The target is the chromate resistance protein from Gordonia, possibly a single domain of it.

Target sequence: MTEAWVMLVYRVPREPSTPRIAIWRKLRRYGAYQLTDGVVLLPASPRTREQLEWVAEDAVSAGGSGEVWEAAPTNPAELERIRTELQEARGAEYAEIVAEAQHVAEHADPAKQLGALRRRFREITRRDHFPTESRETARQALRTLADQVVEAEPARPS

Starting nanobody, numbered sequentially along the chain: QVQLVETGGGLVQPGGSLRLSCAASGFALKYRDMGWARQVPGKGLEWVSYILGGFMIFYQDSVKGRFTISRDNAKSTVYLQMNSLKPEDTAVYYCATDRREAIDIGEFDSWGQGTQVTVSS

A model of the two together, with the target as the first chain:
């Protein structure tokens, strides 16, 4: 099955740097794959198309240009490389959550740190287009931590 | 567990060069946005350079053409090559990374201890 992608081709003036950085931060938040400077890919869906259209508008507002296309790599090996790189990027983020969950009990306020880790987990899942077992591993680490924090807390005043 | 350690600072004459290194551990460098910032005496903290994703490199206007950011993922190290140094480059230089909850541009949430760069006759 050929997998459809949406591709953004954009340009932004080199100066000032702020609009280029803002656009990159949005693309990172969406979990986009950067093929090269000014060319990014997301798996095609109504949501991802809309996200790239917003970035295209940002590029135009910054004095540049942006176009959104539907596209796909013709080489199956290239498609698999892109999917794998996106999976590895999310996997690295989940691994950081797992590692931090193992050390939250040493934190001055473990319940607050658990909340922060849960927020980070949710943010990662929103950009995780090709989930792997690494997501479930992180979810389980947070569940285990939550049980430990609840058992360790004295009764809370209301 | 994220640790960033800067080295390579020192005293140098105007026009000289220094190469700063930032050894990173506790995360996969390849998948992180990385940067350098500096604390100039009497001023606030200011960004110097970003290396975002695999391809996007940005510099503050005052260092453009003189400084070069790079990274070596195999060594988990980020570099800042500083050429044609000026007295106004005197600062404590920090390596930084964004831990993934940044809503605003340039909000780094993990920092090294810093390395002093002094440009003086």

All structures and outcomes here were predicted by computer, and none was measured in an experiment.

## Design 1: D98N

Asp98, in the binder's CDR3, lay against the target's Arg25 and formed salt bridges with it and Arg28. With asparagine there, predicted affinity decreased, and the model could not place the binder reliably. Asparagine is similar in size but neutral, so the negative charge was probably what mattered. The starting sequence remained the working design, the one to build on and compare against.

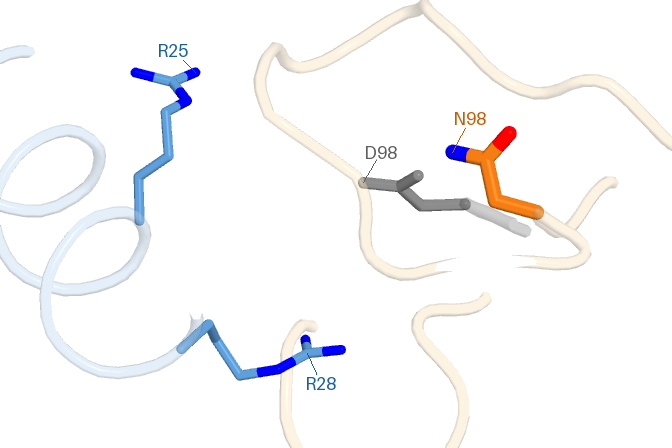
D98N beside the target's Arg25 and Arg28, with the old side chain in gray, the new one in orange and target residues in blue. Here and below, any dashes link polar atoms that lie close in one sampled model; some don't hold up in repeat predictions, and the text doesn't count them.

## Design 2: R99D

Arg99 in CDR3 formed a salt bridge with the target's Glu100 but also sat near the like charge of its Arg120. Reversing the charge brought a large predicted loss and left the binding position uncertain. Aspartate may have been repelled by Glu100, at a cost that outweighed any attraction to Arg120.

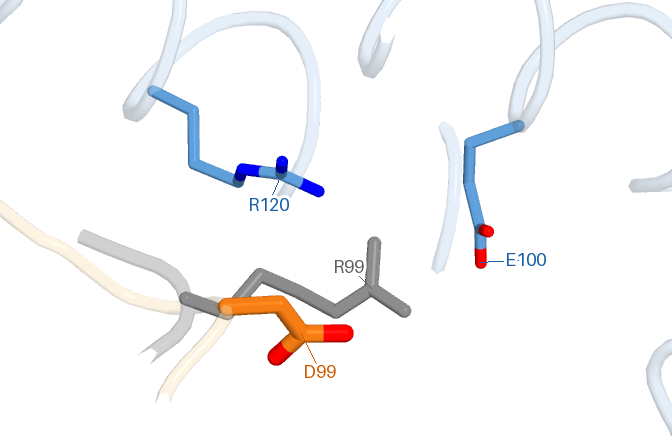
R99D with the target's Glu100 and Arg120.

## Design 3: F55Y

Phe55 in CDR2 rested against Gln34, on a strand of the target. The tyrosine version ranked worse, and no dependable arrangement of the complex emerged. Tyrosine adds only a hydroxyl, which may have been crowded or left without a hydrogen-bonding partner.

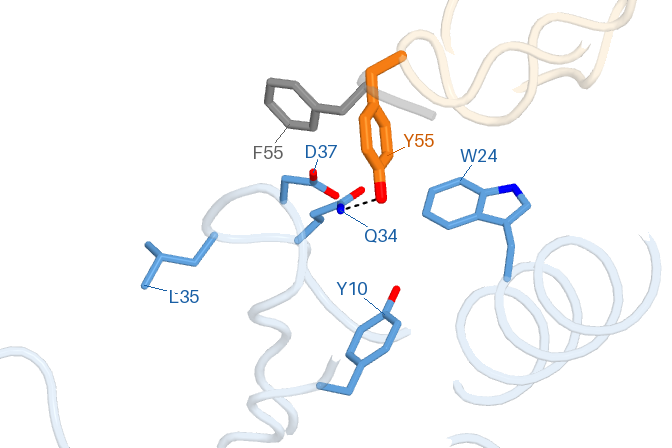
F55Y near the target's Trp24, Gln34 and Asp37.

## Design 4: A28V

Ala28 in CDR1 only grazed Ala92 and Glu96 on a target helix. Valine gave a predicted gain, and A28V entered the working design. The new side chain settled against Ala92, while the binder's Phe55 picked up a contact with the target's Asp37. A slightly larger nonpolar group probably filled space that alanine had left open.

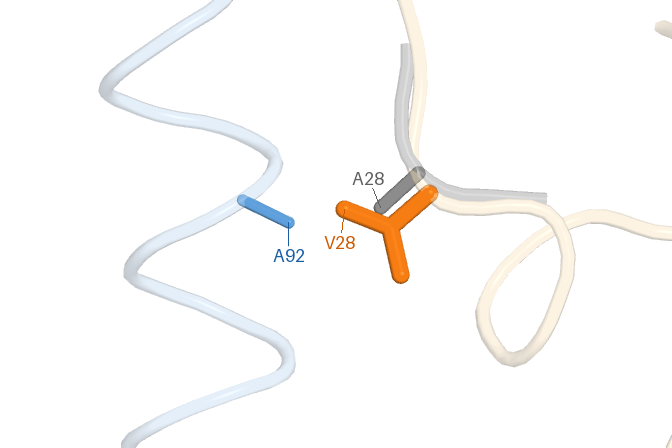
A28V next to the target's Ala92.

## Design 5: M56L

Met56 in CDR2 touched the target's Arg20 and Trp24. Leucine left predicted affinity about the same and was not adopted. It kept the contact with Trp24 but lost the one with Arg20, suggesting that covering the tryptophan was the main job here and that either hydrophobic side chain could do it.

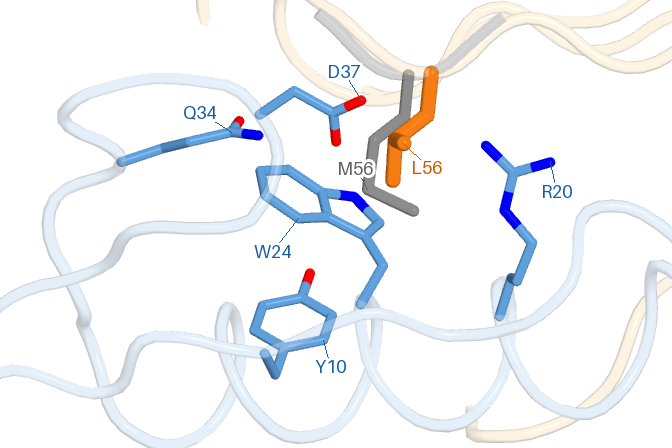
M56L with the target's Arg20, Trp24 and their neighbors.

## Design 6: R100W

The binder's Arg100, in CDR3, formed a salt bridge with the target's Glu93 while pressing against the like-charged Arg28. With tryptophan the ranking was essentially unchanged, so the working design kept its arginine. The ring lay against the target's Trp24 and Arg28, and the binder's Gln1 reached the target's His103. New packing and relief from repulsion may have roughly balanced the lost salt bridge.

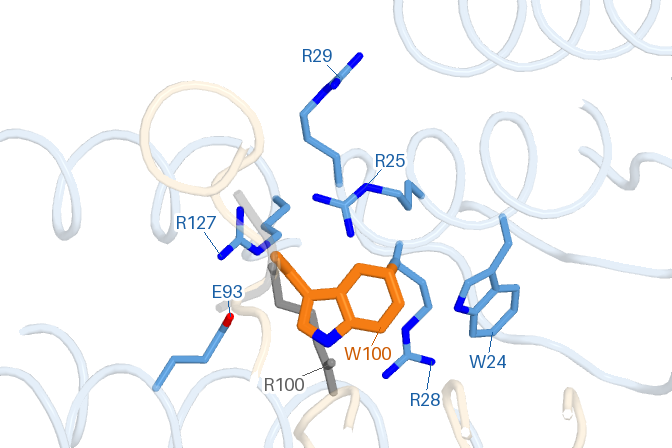
R100W among the target's Trp24, Arg28 and Glu93.

## Design 7: Y31H

Tyr31 in CDR1 spread across the target's Glu88, Ala89 and Ala92 and made a backbone hydrogen bond with its Arg28. By the model, the histidine design was far less likely to bind. Its placement was too uncertain to read contacts from, but a smaller, more polar ring would plausibly cover this alanine-rich patch poorly.

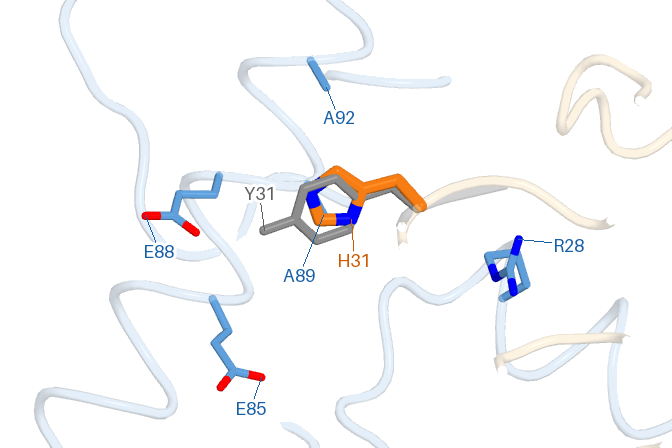
Y31H with the target's Arg28, Glu88, Ala89 and Ala92.

## Design 8: I105V

Ile105 in CDR3 leaned on the target's Ile21. Shortening it to valine made no clear difference to the ranking, and isoleucine stayed. Valine still reached Ile21, so the extra methyl group seemed dispensable. Elsewhere, the binder's Asp33 and Glu101 gained contacts with the target's Arg28 and Arg127, respectively, without a net benefit.

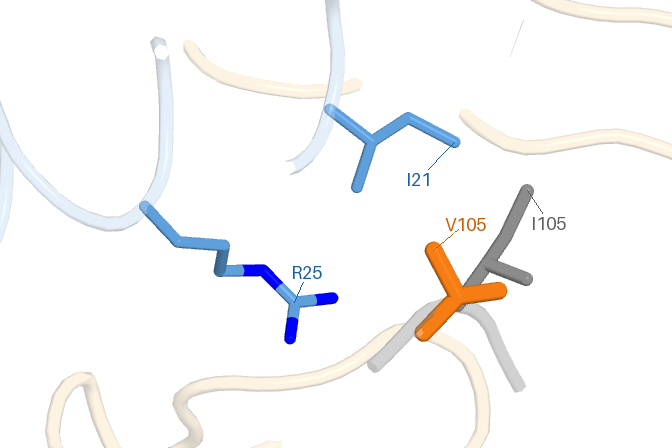
I105V beside the target's Ile21 and Arg25.

## Design 9: L52W

Leu52 in CDR2 touched both Ile21 and Trp24 on the target. Tryptophan produced a predicted loss and was set aside. It retained only the Trp24 contact, and the binder's Asp33 lost its hydrogen bond to Trp24 and its salt bridge with Arg25. The binder's Phe58 also left the target's Ser17. The bulky ring probably displaced its neighbors, and a new backbone hydrogen bond from the binder's Ile103 to Arg25 did not compensate.

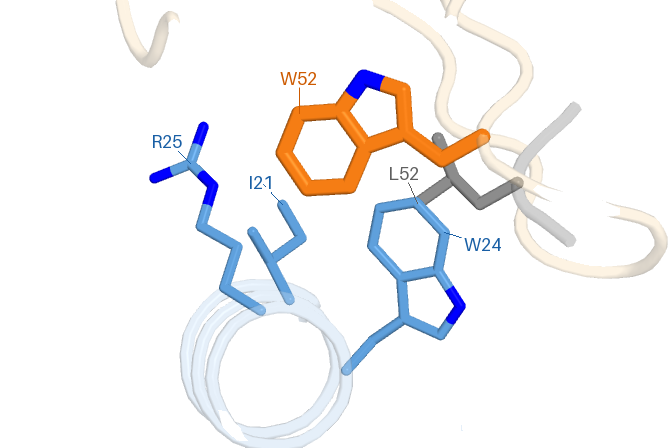
L52W with the target's Ile21, Trp24 and Arg25.

## Design 10: Y50T

Tyr50 in CDR2 had no persistent contact with the target in the working design. Predicted affinity decreased with threonine, which made no lasting contact either. However, the binder's Leu52 came away from the target's Ile21, and the binder's Asp33 lost its bonds to Trp24 and Arg25, though it still touched the tryptophan. The tyrosine ring may therefore have been holding other binder side chains in position.

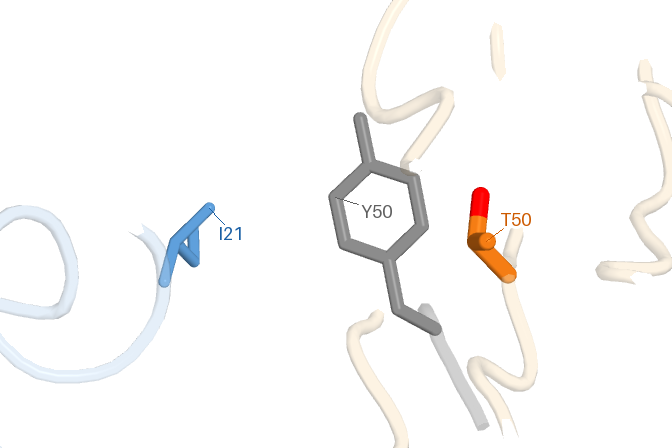
Y50T near the target's Ile21.

## Design 11: R100P

The binder's Arg100 was still paired with the target's Glu93 and close to the positive charge of its Arg28. The proline design ranked better and became the working design, now A28V+R100P. Pro100 nestled against Arg28, Glu93 and Arg127, with a backbone hydrogen bond to Arg28. The binder's Asp98 regained its salt bridge with Arg28, and its Glu101 formed one with Arg127.

Tryptophan had also removed the positive charge without improving the ranking, so charge alone seems an incomplete explanation. Proline's compact, rigid ring may have held CDR3 in a shape that suited these arginines.

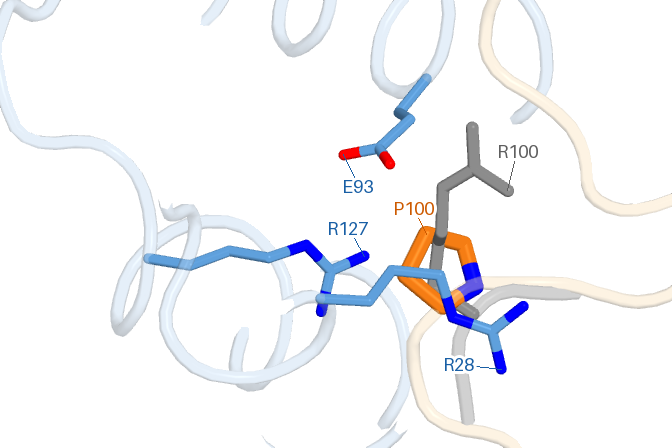
R100P with the target's Arg28, Glu93 and Arg127.

## Design 12: A102D

Ala102 in CDR3 lightly brushed the target's Arg25, Arg28 and Arg29. Aspartate made the nanobody less likely to bind, by the model, and was not kept. It made a backbone hydrogen bond with Arg25 but no salt bridge. Meanwhile, the binder's Phe55 lost the target's Thr36 and Asp37, and its Pro100 lost Glu93. A carboxylate near arginines probably needs the right geometry to repay the cost of shedding water.

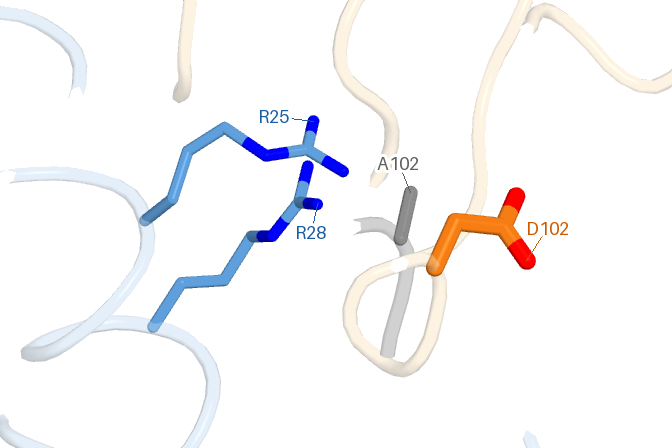
A102D beside the target's Arg25 and Arg28.

## Design 13: G106L

Gly106 in CDR3 had only a marginal contact with the target's Arg25. Predicted affinity increased with leucine, and the working design became A28V+R100P+G106L. Leu106 made no consistent contact with the target, so the contacts do not explain the gain. Replacing a flexible glycine might have steadied the loop.

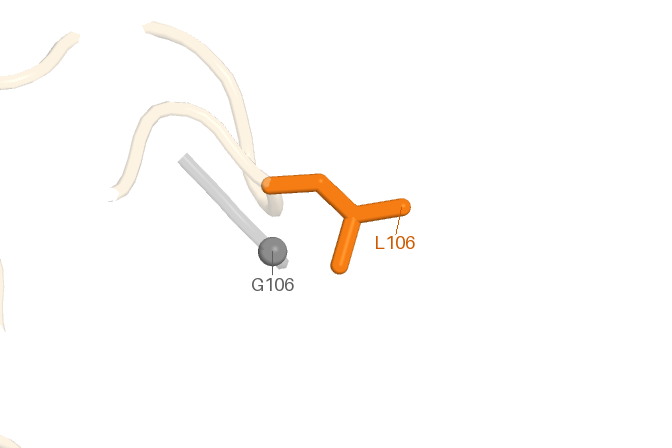
G106L, with no target residue close enough to be drawn.

## Design 14: D33I

Asp33 in CDR1 hydrogen-bonded to the target's Trp24 and formed salt bridges with its Arg25 and Arg28. The result with isoleucine was a predicted loss, so aspartate stayed. Ile33 touched Trp24 and Arg25 but could not reproduce those polar bonds. Despite a few new contacts elsewhere, the binder's Tyr31 slipped off the target's Glu88, and its Phe55 left Gln34 and Thr36. Nonpolar packing appeared a poor replacement for a well-placed charge.

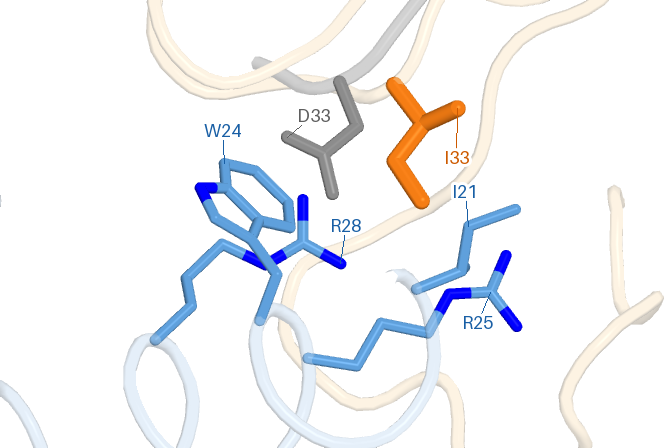
D33I with the target's Trp24, Arg25 and Arg28.

## Design 15: I105V

In the current working design, the binder's Ile105 touched the target's Ile21 and Ala22. Valine again ranked about the same and was not carried forward. It kept both contacts and added Arg25, while hydrogen bonds elsewhere were both gained and lost. Either branched side chain seemed adequate for this hydrophobic spot.

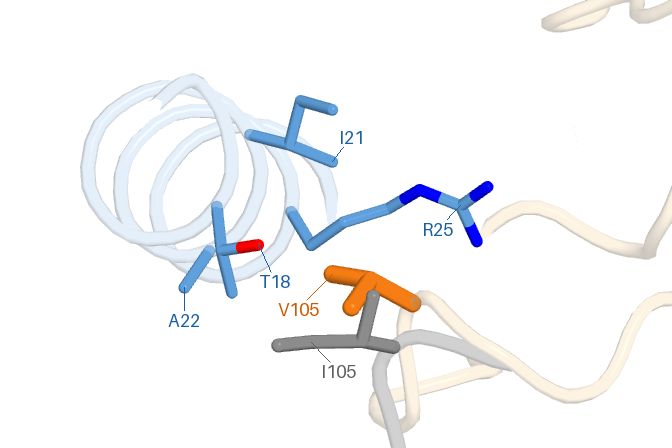
I105V near the target's Ile21, Ala22 and Arg25.

## What the predictions favor

The best design overall was A28V+R100P+G106L. It ranked far better than the start, and its predicted interface was moderately confident.

Final sequence: QVQLVETGGGLVQPGGSLRLSCAASGFVLKYRDMGWARQVPGKGLEWVSYILGGFMIFYQDSVKGRFTISRDNAKSTVYLQMNSLKPEDTAVYYCATDRPEAIDILEFDSWGQGTQVTVSS

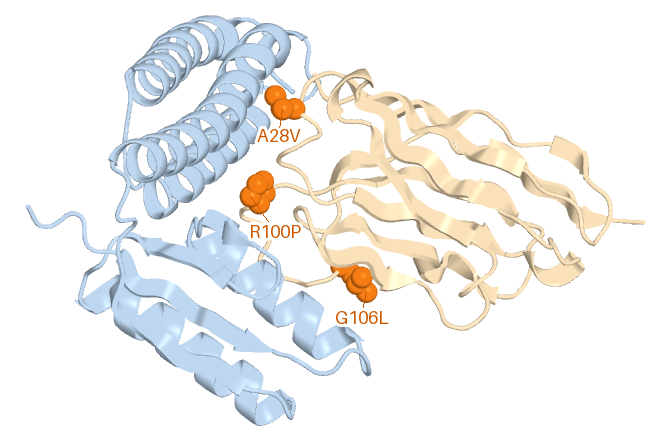
The whole final complex, with the target in pale blue, the binder in pale orange and the side chains that differ from the start as orange spheres.

The predictions favor a binder that meets the target's Arg25 and Arg28 with well-placed negative charges, supplied here by Asp33 and Asp98. The neighboring Ile21, Ala22 and Trp24 suit medium-sized hydrophobic side chains: leucine at binder position 52, methionine or leucine at 56, and isoleucine or valine at 105. Phenylalanine was preferred to tyrosine at binder position 55, facing the target's Gln34, Thr36 and Asp37.

Along the target helix bearing Glu88, Ala89 and Ala92, the model favored the broad ring of the binder's Tyr31, with Val28 beside it. Within CDR3 it preferred arginine to aspartate at 99, proline at 100 and leucine at 106. The binder's Arg32 paired with the target's Glu96, and its Glu101 with Arg120 and Arg127, although neither position was varied.

The predictions argue against neutralizing the binder's Asp33 or Asp98, reversing the charge at 99, or adding an aspartate at 102 merely because arginines are nearby. They also disfavor tryptophan at 52 and smaller replacements for Tyr31 or Tyr50, the latter apparently serving to support the residues that do touch the target.